# Varying a minibinder against a Halomonas sulfurtransferase

The binding site on this Halomonas sulfurtransferase poses a problem of mixed chemistry. Much of it is loop, with exposed backbone and charged side chains lying close to aromatic rings and a proline. A binder has to cover the greasy parts without stranding polar groups away from water.

Target sequence: MRTRLLIAAGTLAMAGNAHAQHPSPLVDAEWLSDQLDNDDLVVLDVRSSIDNGGDRASFEEARIPGSRYSNYTDAGWRESRDGVAGLMPEIEALETLIGELGIDNDDTVIVVSAGTGATDFGSAARVYWTFKALGHDEVAVLNGGFAGWQAQDFEVASGTYDAPEATTFEASLQEALLATTEEVEAAIEAGEALVDARPEDFYTGRTQSPAARAPGTIPGAVNLPHHAALVERDGAYYLEPERLKANIEALGLDPEAPTVAFCNTGHWAASGWFQLSEVGGLENVSMYDGSMAEWTQDDARPLQLAERGTITVGEAVD

Starting binder, a helical design of 65 residues: MSETIDEQIKRVSELQEQDPDLRQRIRAYANGGGSAEEVVRRAKSNLDEEDREILAEYIKKLAEI

Modelled complex:
């Protein structure tokens, strides 16, 4: 027997009442397996084609018992506006999306990614961030996703999935969790922390995202790659909190200072936000959902490139 | 082919370093020019047809990540 099985019992407060206690932002499969009969808890599987994670068919073949399905890429968790991908949808659209999953404001939501890659982890982090931005604090991410659940031999269900009876979900927007372009401009002027969650080659400008008009990063940003604290075990990807905290410390970030996480389109940024705020303990983190897709829409905005220093978007596209 | 997106990024980064025209085509795509298939078709790299299809799908996925 491995001592690791006992650690799960010490990680989280057990939900035992009609008004279940707040889960940790990151829960393990052993904790969740003990919660499957809790009527206040909703397991929300958001697997998609990201990192070969699956689709509705694979969800019907194998899933956590009692879970609901909302395909991250197809269901409307993000939208494109004015050529900028990855933006937070209109509040009413999100209320409809969540209510059609049978989720109301009294539910505790456990978001489950496919567990098949570091980018896939960001799907759960973005859905988690969305609940928090809508004022719903009773939410967590399953570490290891569905792949981790299977790899640890927890119970798996199958069968046709029918959406539950719709409920009403009422949002209350938490503007502090969402950074605007104007706030990012102000952060540059104030010398406040900007954290690029992209793999290093995007940060340096050696690789350009097809979502952005120009390569490079926002001037003054530090790089915390979204994948750096995720570890693969037996085909599943786990966030390792001690590794994350060491990486954050190495960047010299002030836990109390304003911090903005960004990426190309607000996907990896949500992973970065989750890691900084919810696991890493930074107290004042927002996500710039428009990220480099939005930032590069204006030729006058500054970029930093490792080989060219600070230039404008207009100079980079020339 | 069960590559993660991070694995695909490493491959595309290497291609862009070897083919400046591919980098310019990706930039043109991001600025509203053409399709992912056109970006791949015009690349000067020694890609076979299967690799070109993979690159086109990568470009489409990355546009949303």

All structures and binding effects described here were computed, and none was observed in an experiment. Each variant was made from the working design, the best one up to that point, and compared with it. Changes were always made in the binder.

## Glu17 to Gln and Tyr29 to Gly

Changing Glu17 to Gln and Tyr29 to Gly left predicted affinity about the same, and the working design was kept. Both Glu17 and Gln17, in helix 1, only grazed target Arg206. In helix 2, Tyr29 had rested against target Pro210, whereas glycine found no lasting partner. Binder Ala30 and Ile59 also left that proline, and binder Asn31 lost its hydrogen bond to target Arg213. A new bond from binder Tyr58 to the backbone of target Gln208 may have compensated.

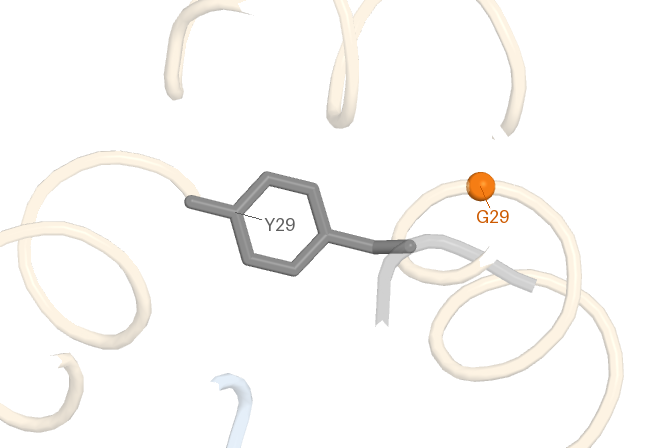
Tyr29 to Gly, with the old binder laid onto the new pose, the old side chain gray and the new residue orange; target residues, blue in close-ups, are too distant to be drawn. Dashes in these pictures mark polar contacts in a single prediction; the text goes by what most predictions agree on, which may be fewer bonds.

## Ala30 to Met

Ala30 to Met was predicted to impair binding greatly and was dropped. The alanine's methyl group had sat against target Pro210. The variant could not be placed reliably on the target, so crowding by the longer side chain was only a possible explanation.

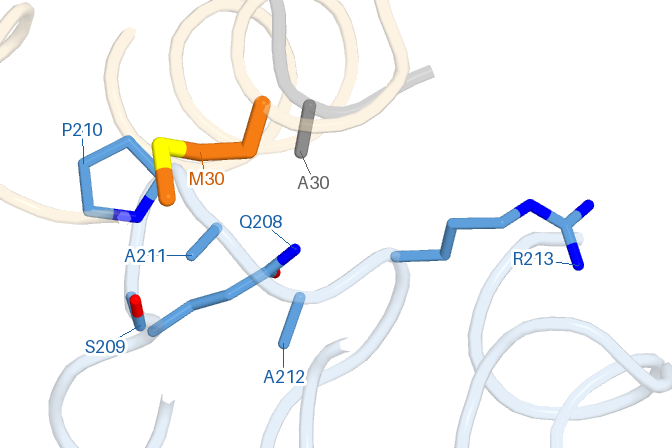
Ala30 to Met, laid onto the earlier design's pose, beside target residues Gln208 through Arg213.

## Ala30 to Val and Leu62 to Met

The predicted effect of Ala30 to Val with Leu62 to Met was neutral, so neither was adopted. Val30 kept the contact with target Pro210. In helix 4, Met62 retained leucine's partners, target Phe202 and Pro210, and also reached Trp268. Possibly offsetting this, binder Tyr29 and Ile59 came off the proline, and Asn31 lost its bond to target Arg213.

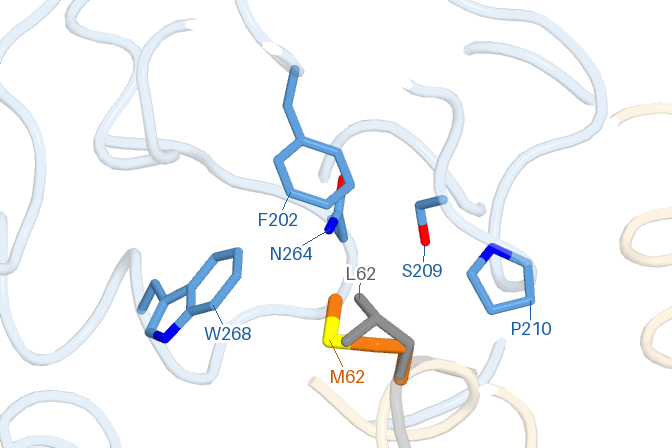
Leu62 to Met among target Phe202, Pro210 and Trp268.

## Ile5 to Phe and Leu62 to Tyr

With Ile5 to Phe and Leu62 to Tyr, predicted affinity was lower, and the pair was discarded. Both rings added contact with target Trp268, and Phe5, in helix 1, kept isoleucine's contacts with target Asp51 and Thr119. Binder Glu17 and Arg23 gained polar links to target Arg206. However, binder Glu3 and Thr4 let go of target Asn52 and Asp51, and Ile59 left target Pro210. The added bulk may have shifted the binder, though neither ring could be blamed individually.

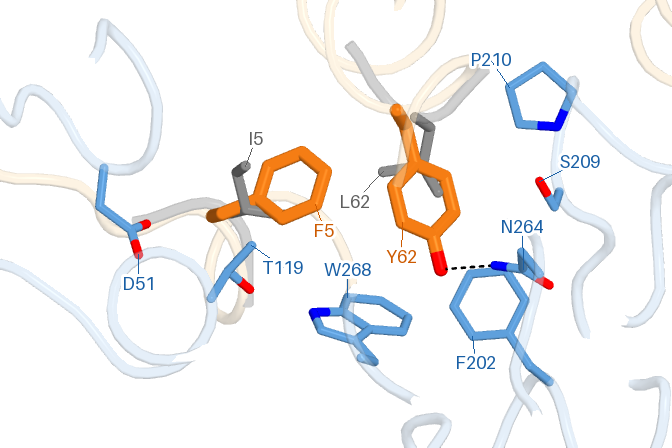
Ile5 to Phe and Leu62 to Tyr, with target Asp51, Thr119, Phe202, Pro210 and Trp268.

## Glu17 to Asp and Arg27 to Leu

Glu17 to Asp together with Arg27 to Leu made little difference to predicted affinity and was not retained. Asp17 formed a salt bridge with target Arg206. Leu27, in helix 2, still lay against target Gln208 but could not reproduce arginine's hydrogen bond to the backbone of target Ala316. Binder Arg23 and Leu62 gained hydrogen bonds while Asn31 lost one, so the exchanges may have cancelled out.

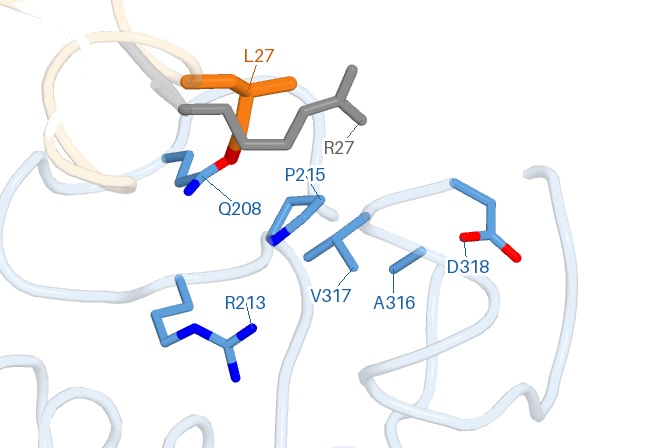
Arg27 to Leu near target Gln208, Pro215 and Ala316.

## Met1 to Gly and Glu17 to Asp

Met1 to Gly combined with Glu17 to Asp was predicted to improve binding, and this variant became the working design. Methionine had only brushed target Asn52, whereas Gly1 hydrogen-bonded to it through the backbone. Glycine's flexibility may have helped the terminus settle there. Asp17 had no persistent partner this time, and the gain could not be assigned to either change alone.

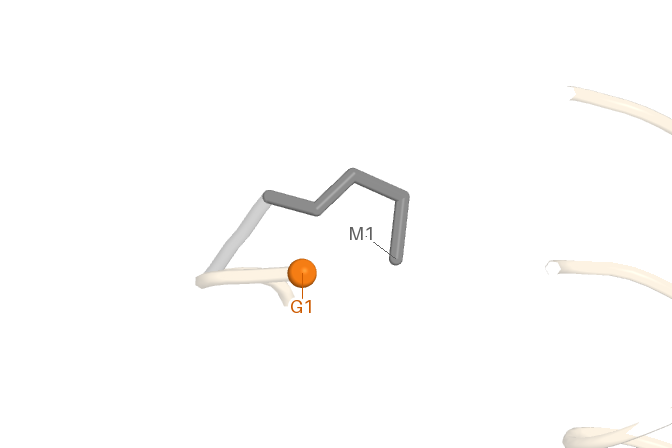
Met1 to Gly, with no target residue near enough to be drawn.

## Ala30 to Met in the new background

Made on the new working design, Ala30 to Met had a negative predicted effect and was rejected. Methionine spread beyond target Pro210 to Gln208 and Ser209, and binder Thr4 and Ile9 picked up contacts. Meanwhile, binder Arg27, Tyr29 and Asn31 lost interactions with target Gln208, Pro210 and Arg213, respectively. A long side chain here seemed to gain its contacts at the expense of its neighbors.

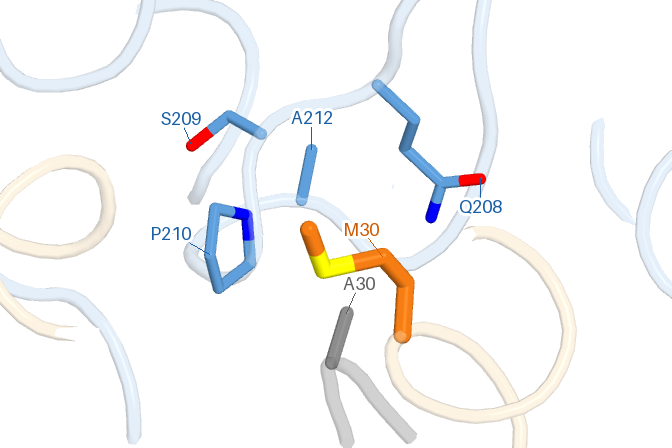
Ala30 to Met against target Gln208, Ser209, Pro210 and Ala212.

## Leu62 to Val and Ala63 to Thr

Predicted affinity was lower after Leu62 to Val and Ala63 to Thr, and the working design stood. The shorter Val62 touched target Ser209 and Pro210 but no longer reached Phe202 or Trp268. Thr63 gave up alanine's contact with the proline and only skimmed the target, while binder Asn31 separated from target Arg213. Lost aromatic contact was a plausible cause, as was placing two β-branched residues, which favor helices less, in helix 4.

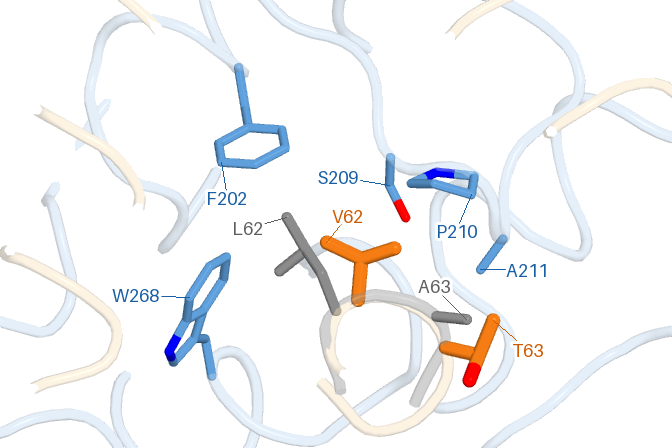
Leu62 to Val and Ala63 to Thr near target Phe202, Ser209, Pro210 and Trp268.

## Ile59 to Gln and Glu64 to Pro

Ile59 to Gln with Glu64 to Pro gave much lower predicted affinity, and both were abandoned. Ile59 had offered a nonpolar surface to target Pro210, and the backbone of Glu64 had hydrogen-bonded to target Arg78 and Thr265. No trustworthy pose emerged for the variant. Proline may have distorted the end of helix 4, but the polar glutamine could also have contributed.

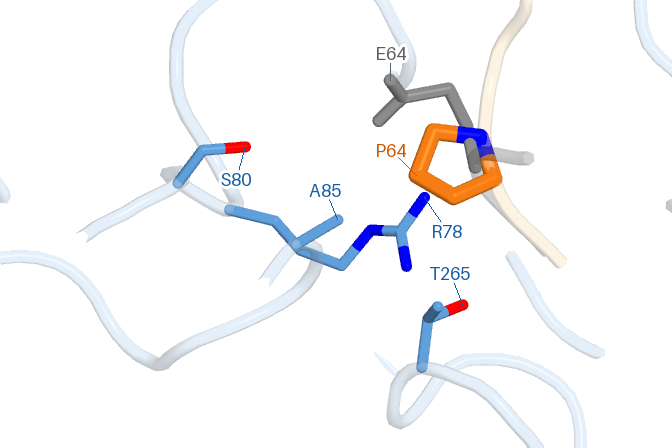
Glu64 to Pro beside target Arg78, Ser80, Ala85 and Thr265.

## Arg27 to Ala

The predicted effect of Arg27 to Ala was positive, and the change was carried forward. Arginine had leaned on target Gln208 and hydrogen-bonded to it. Alanine hardly reached that residue, but neighboring binder Ile26 now made contact with it. A small, helix-favoring side chain may have let helix 2 sit more snugly, which would also fit the lack of gain in the variant with the bulkier Leu27.

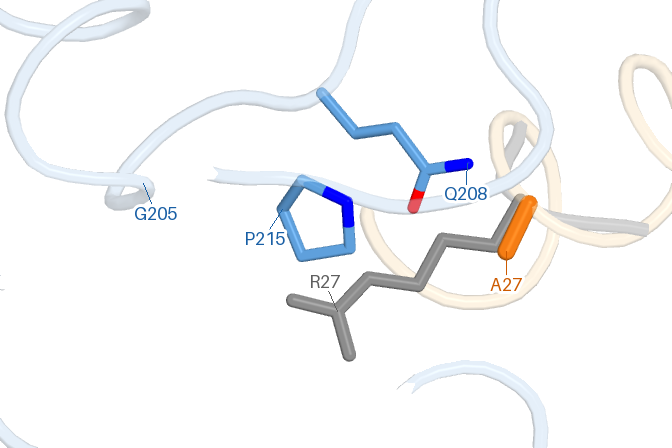
Arg27 to Ala near target Gly205, Gln208 and Pro215.

## Glu64 to Leu

Glu64 to Leu was predicted to impair binding and was set aside. The backbone bonds to target Arg78 and Thr265 survived. Binder Ile26 lost target Gln208, while Arg23 and Leu62 gained target Arg206 and Phe202. These contacts did not clearly explain the result, although a greasy side chain may have suited the polar surroundings poorly.

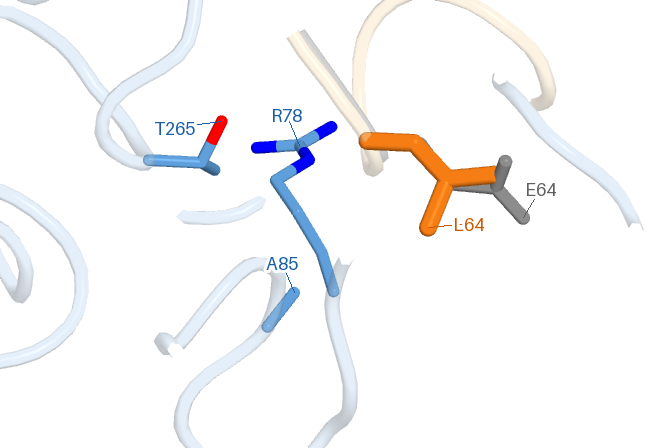
Glu64 to Leu beside target Arg78, Ala85 and Thr265.

## Leu62 to Ile and Ile65 to Trp

Leu62 to Ile and Ile65 to Trp together had a strongly negative predicted effect, and neither was kept. Ile62 traded target Trp268 for Phe202, and binder Ile26 left target Gln208. At the C-terminus, Trp65 met the same target residues as isoleucine had: Ile50, Thr119, His267, Trp268 and, through its backbone, Thr265. Such similar contacts hardly explained so large a loss. The indole may have been too big for the space, or branching at position 62 may have hurt.

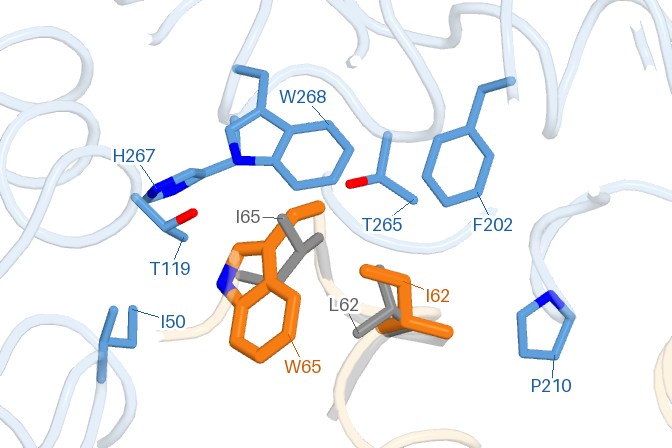
Leu62 to Ile and Ile65 to Trp among target Ile50, Thr119, Phe202, His267 and Trp268.

## Leu62 to Met and Glu64 to Gln

Predicted affinity was higher with Leu62 to Met and Glu64 to Gln, making this the working design. Leu62 had been touching target Pro210 and Trp268, and the flexible methionine added Phe202, although binder Ala63 left the proline. Gln64 preserved the backbone bonds to target Arg78 and Thr265 and stayed polar while shedding a charge. Met62 had brought no net gain alongside Val30, so it could not take sole credit.

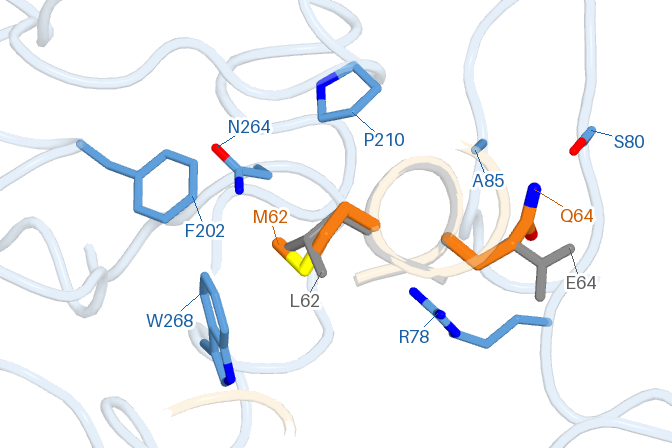
Leu62 to Met and Glu64 to Gln, with target Arg78, Phe202, Pro210 and Trp268.

## Val12 to Gly

Val12 to Gly was predicted to impair binding severely and went no further. Neither residue made lasting contact with the target. Yet binder Glu3, Thr4 and Asp6 lost their interactions with target Asn52, Asp51 and His226, respectively. Glycine probably loosened helix 1 or its support within the binder, disturbing the interface from a distance.

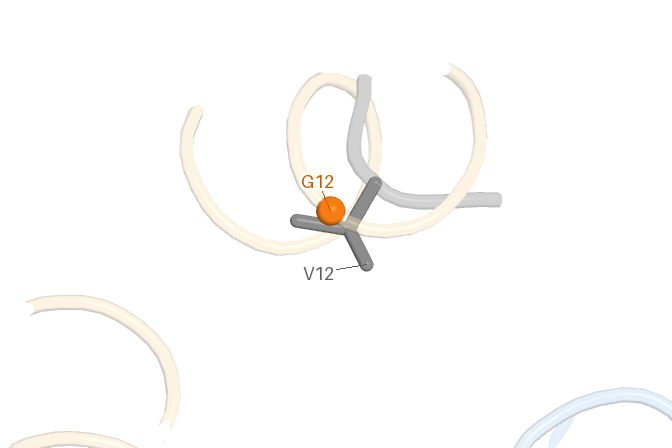
Val12 to Gly, with no target residue within drawing range.

## Ala30 to Val and Asn31 to Leu

Ala30 to Val paired with Asn31 to Leu left predicted affinity far lower and was rejected. Val30 extended beyond target Pro210 to Ala211 and Arg213, and binder Ile26 lost target Gln208. Leu31 still touched the arginine but could not replace asparagine's hydrogen bonds to its side chain and backbone. Earlier variants had tolerated Val30 and even the loss of an Asn31 bond, so covering these polar groups with leucine was a plausible but unproven cause.

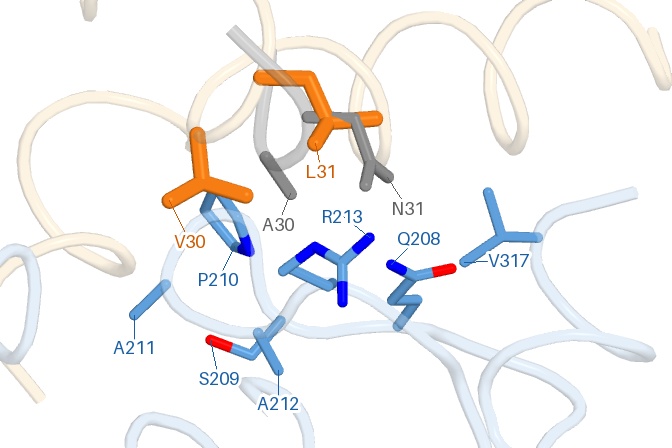
Ala30 to Val and Asn31 to Leu beside target Pro210, Ala211 and Arg213.

## Ser2 to Asn and Gln16 to Lys

Ser2 to Asn with Gln16 to Lys had no appreciable predicted effect, and the working design remained. Asn2 kept serine's bond to target Asn52, which ran through the binder's backbone. Lys16, like glutamine, stayed at the fringe near target Arg206. Binder Asp6 lost contact with target His227, and Ser13 its bond to target Asp201, at no evident cost.

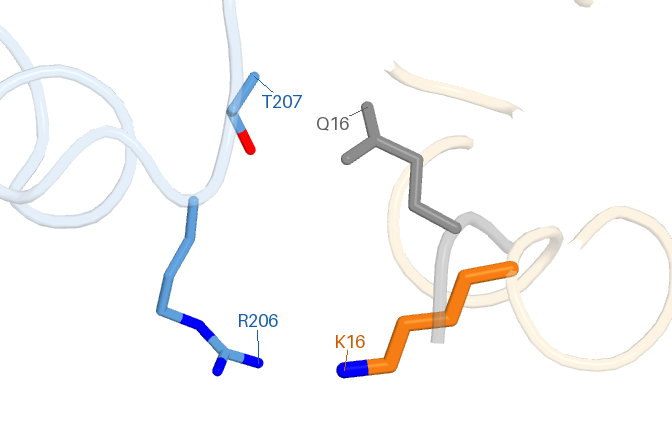
Gln16 to Lys near target Arg206 and Thr207.

## The final design and what the target wants

The best design carried Met1 to Gly, Glu17 to Asp, Arg27 to Ala, Leu62 to Met and Glu64 to Gln. Its predicted affinity was much higher than that of the start, and its interface was modelled with confidence. In this complex, binder Asp17 formed a salt bridge with target Arg206, while the Gly1 bond no longer featured.

Final sequence: GSETIDEQIKRVSELQDQDPDLRQRIAAYANGGGSAEEVVRRAKSNLDEEDREILAEYIKKMAQI

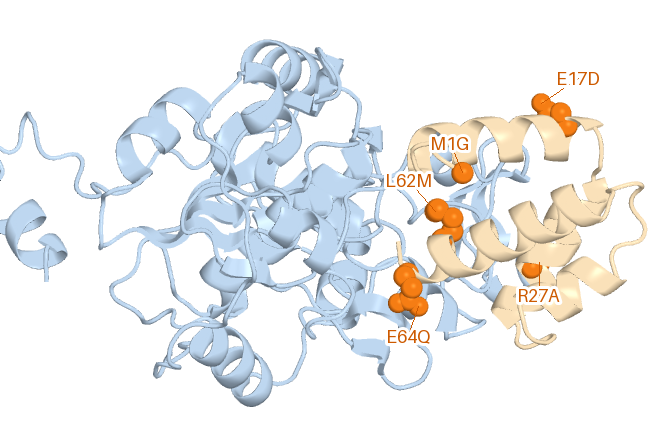
The whole final complex, with the target pale blue, the binder pale orange and the side chains that differ from the start as orange spheres.

The predictions favor moderately sized nonpolar side chains on the target's greasy patch: binder Ile9 and Met62 against Phe202 and Trp268, Ile5 against Thr119, and Ile65 among Ile50, Thr119, His267 and Trp268. Binder Ile26, Tyr29, Ala30 and Ile59 surrounded target Pro210, although Tyr29 appeared dispensable. Small residues were favored at binder positions 27 and 30.

Around this patch, the models favor polar partners: binder Asn31 for target Arg213, Asp6 for His226, and Ser13, Asp17 and Arg23 for Arg206. Backbone bonds secured the binder's N-terminal end to target Asp51 and Asn52, and its C-terminal end to Arg78 and Thr265, where a polar residue at binder position 64 fared best.

The clearest changes to avoid, each predicted to impair binding alone, were Gly12, Met30 and Leu64. Paired changes also cast doubt on aromatic rings at binder positions 5, 62 and 65, β-branching at 62 and 63, Leu31, Gln59 and Pro64. Overall, the predictions favor close fit and intact helices over side chains that merely touch more of the target.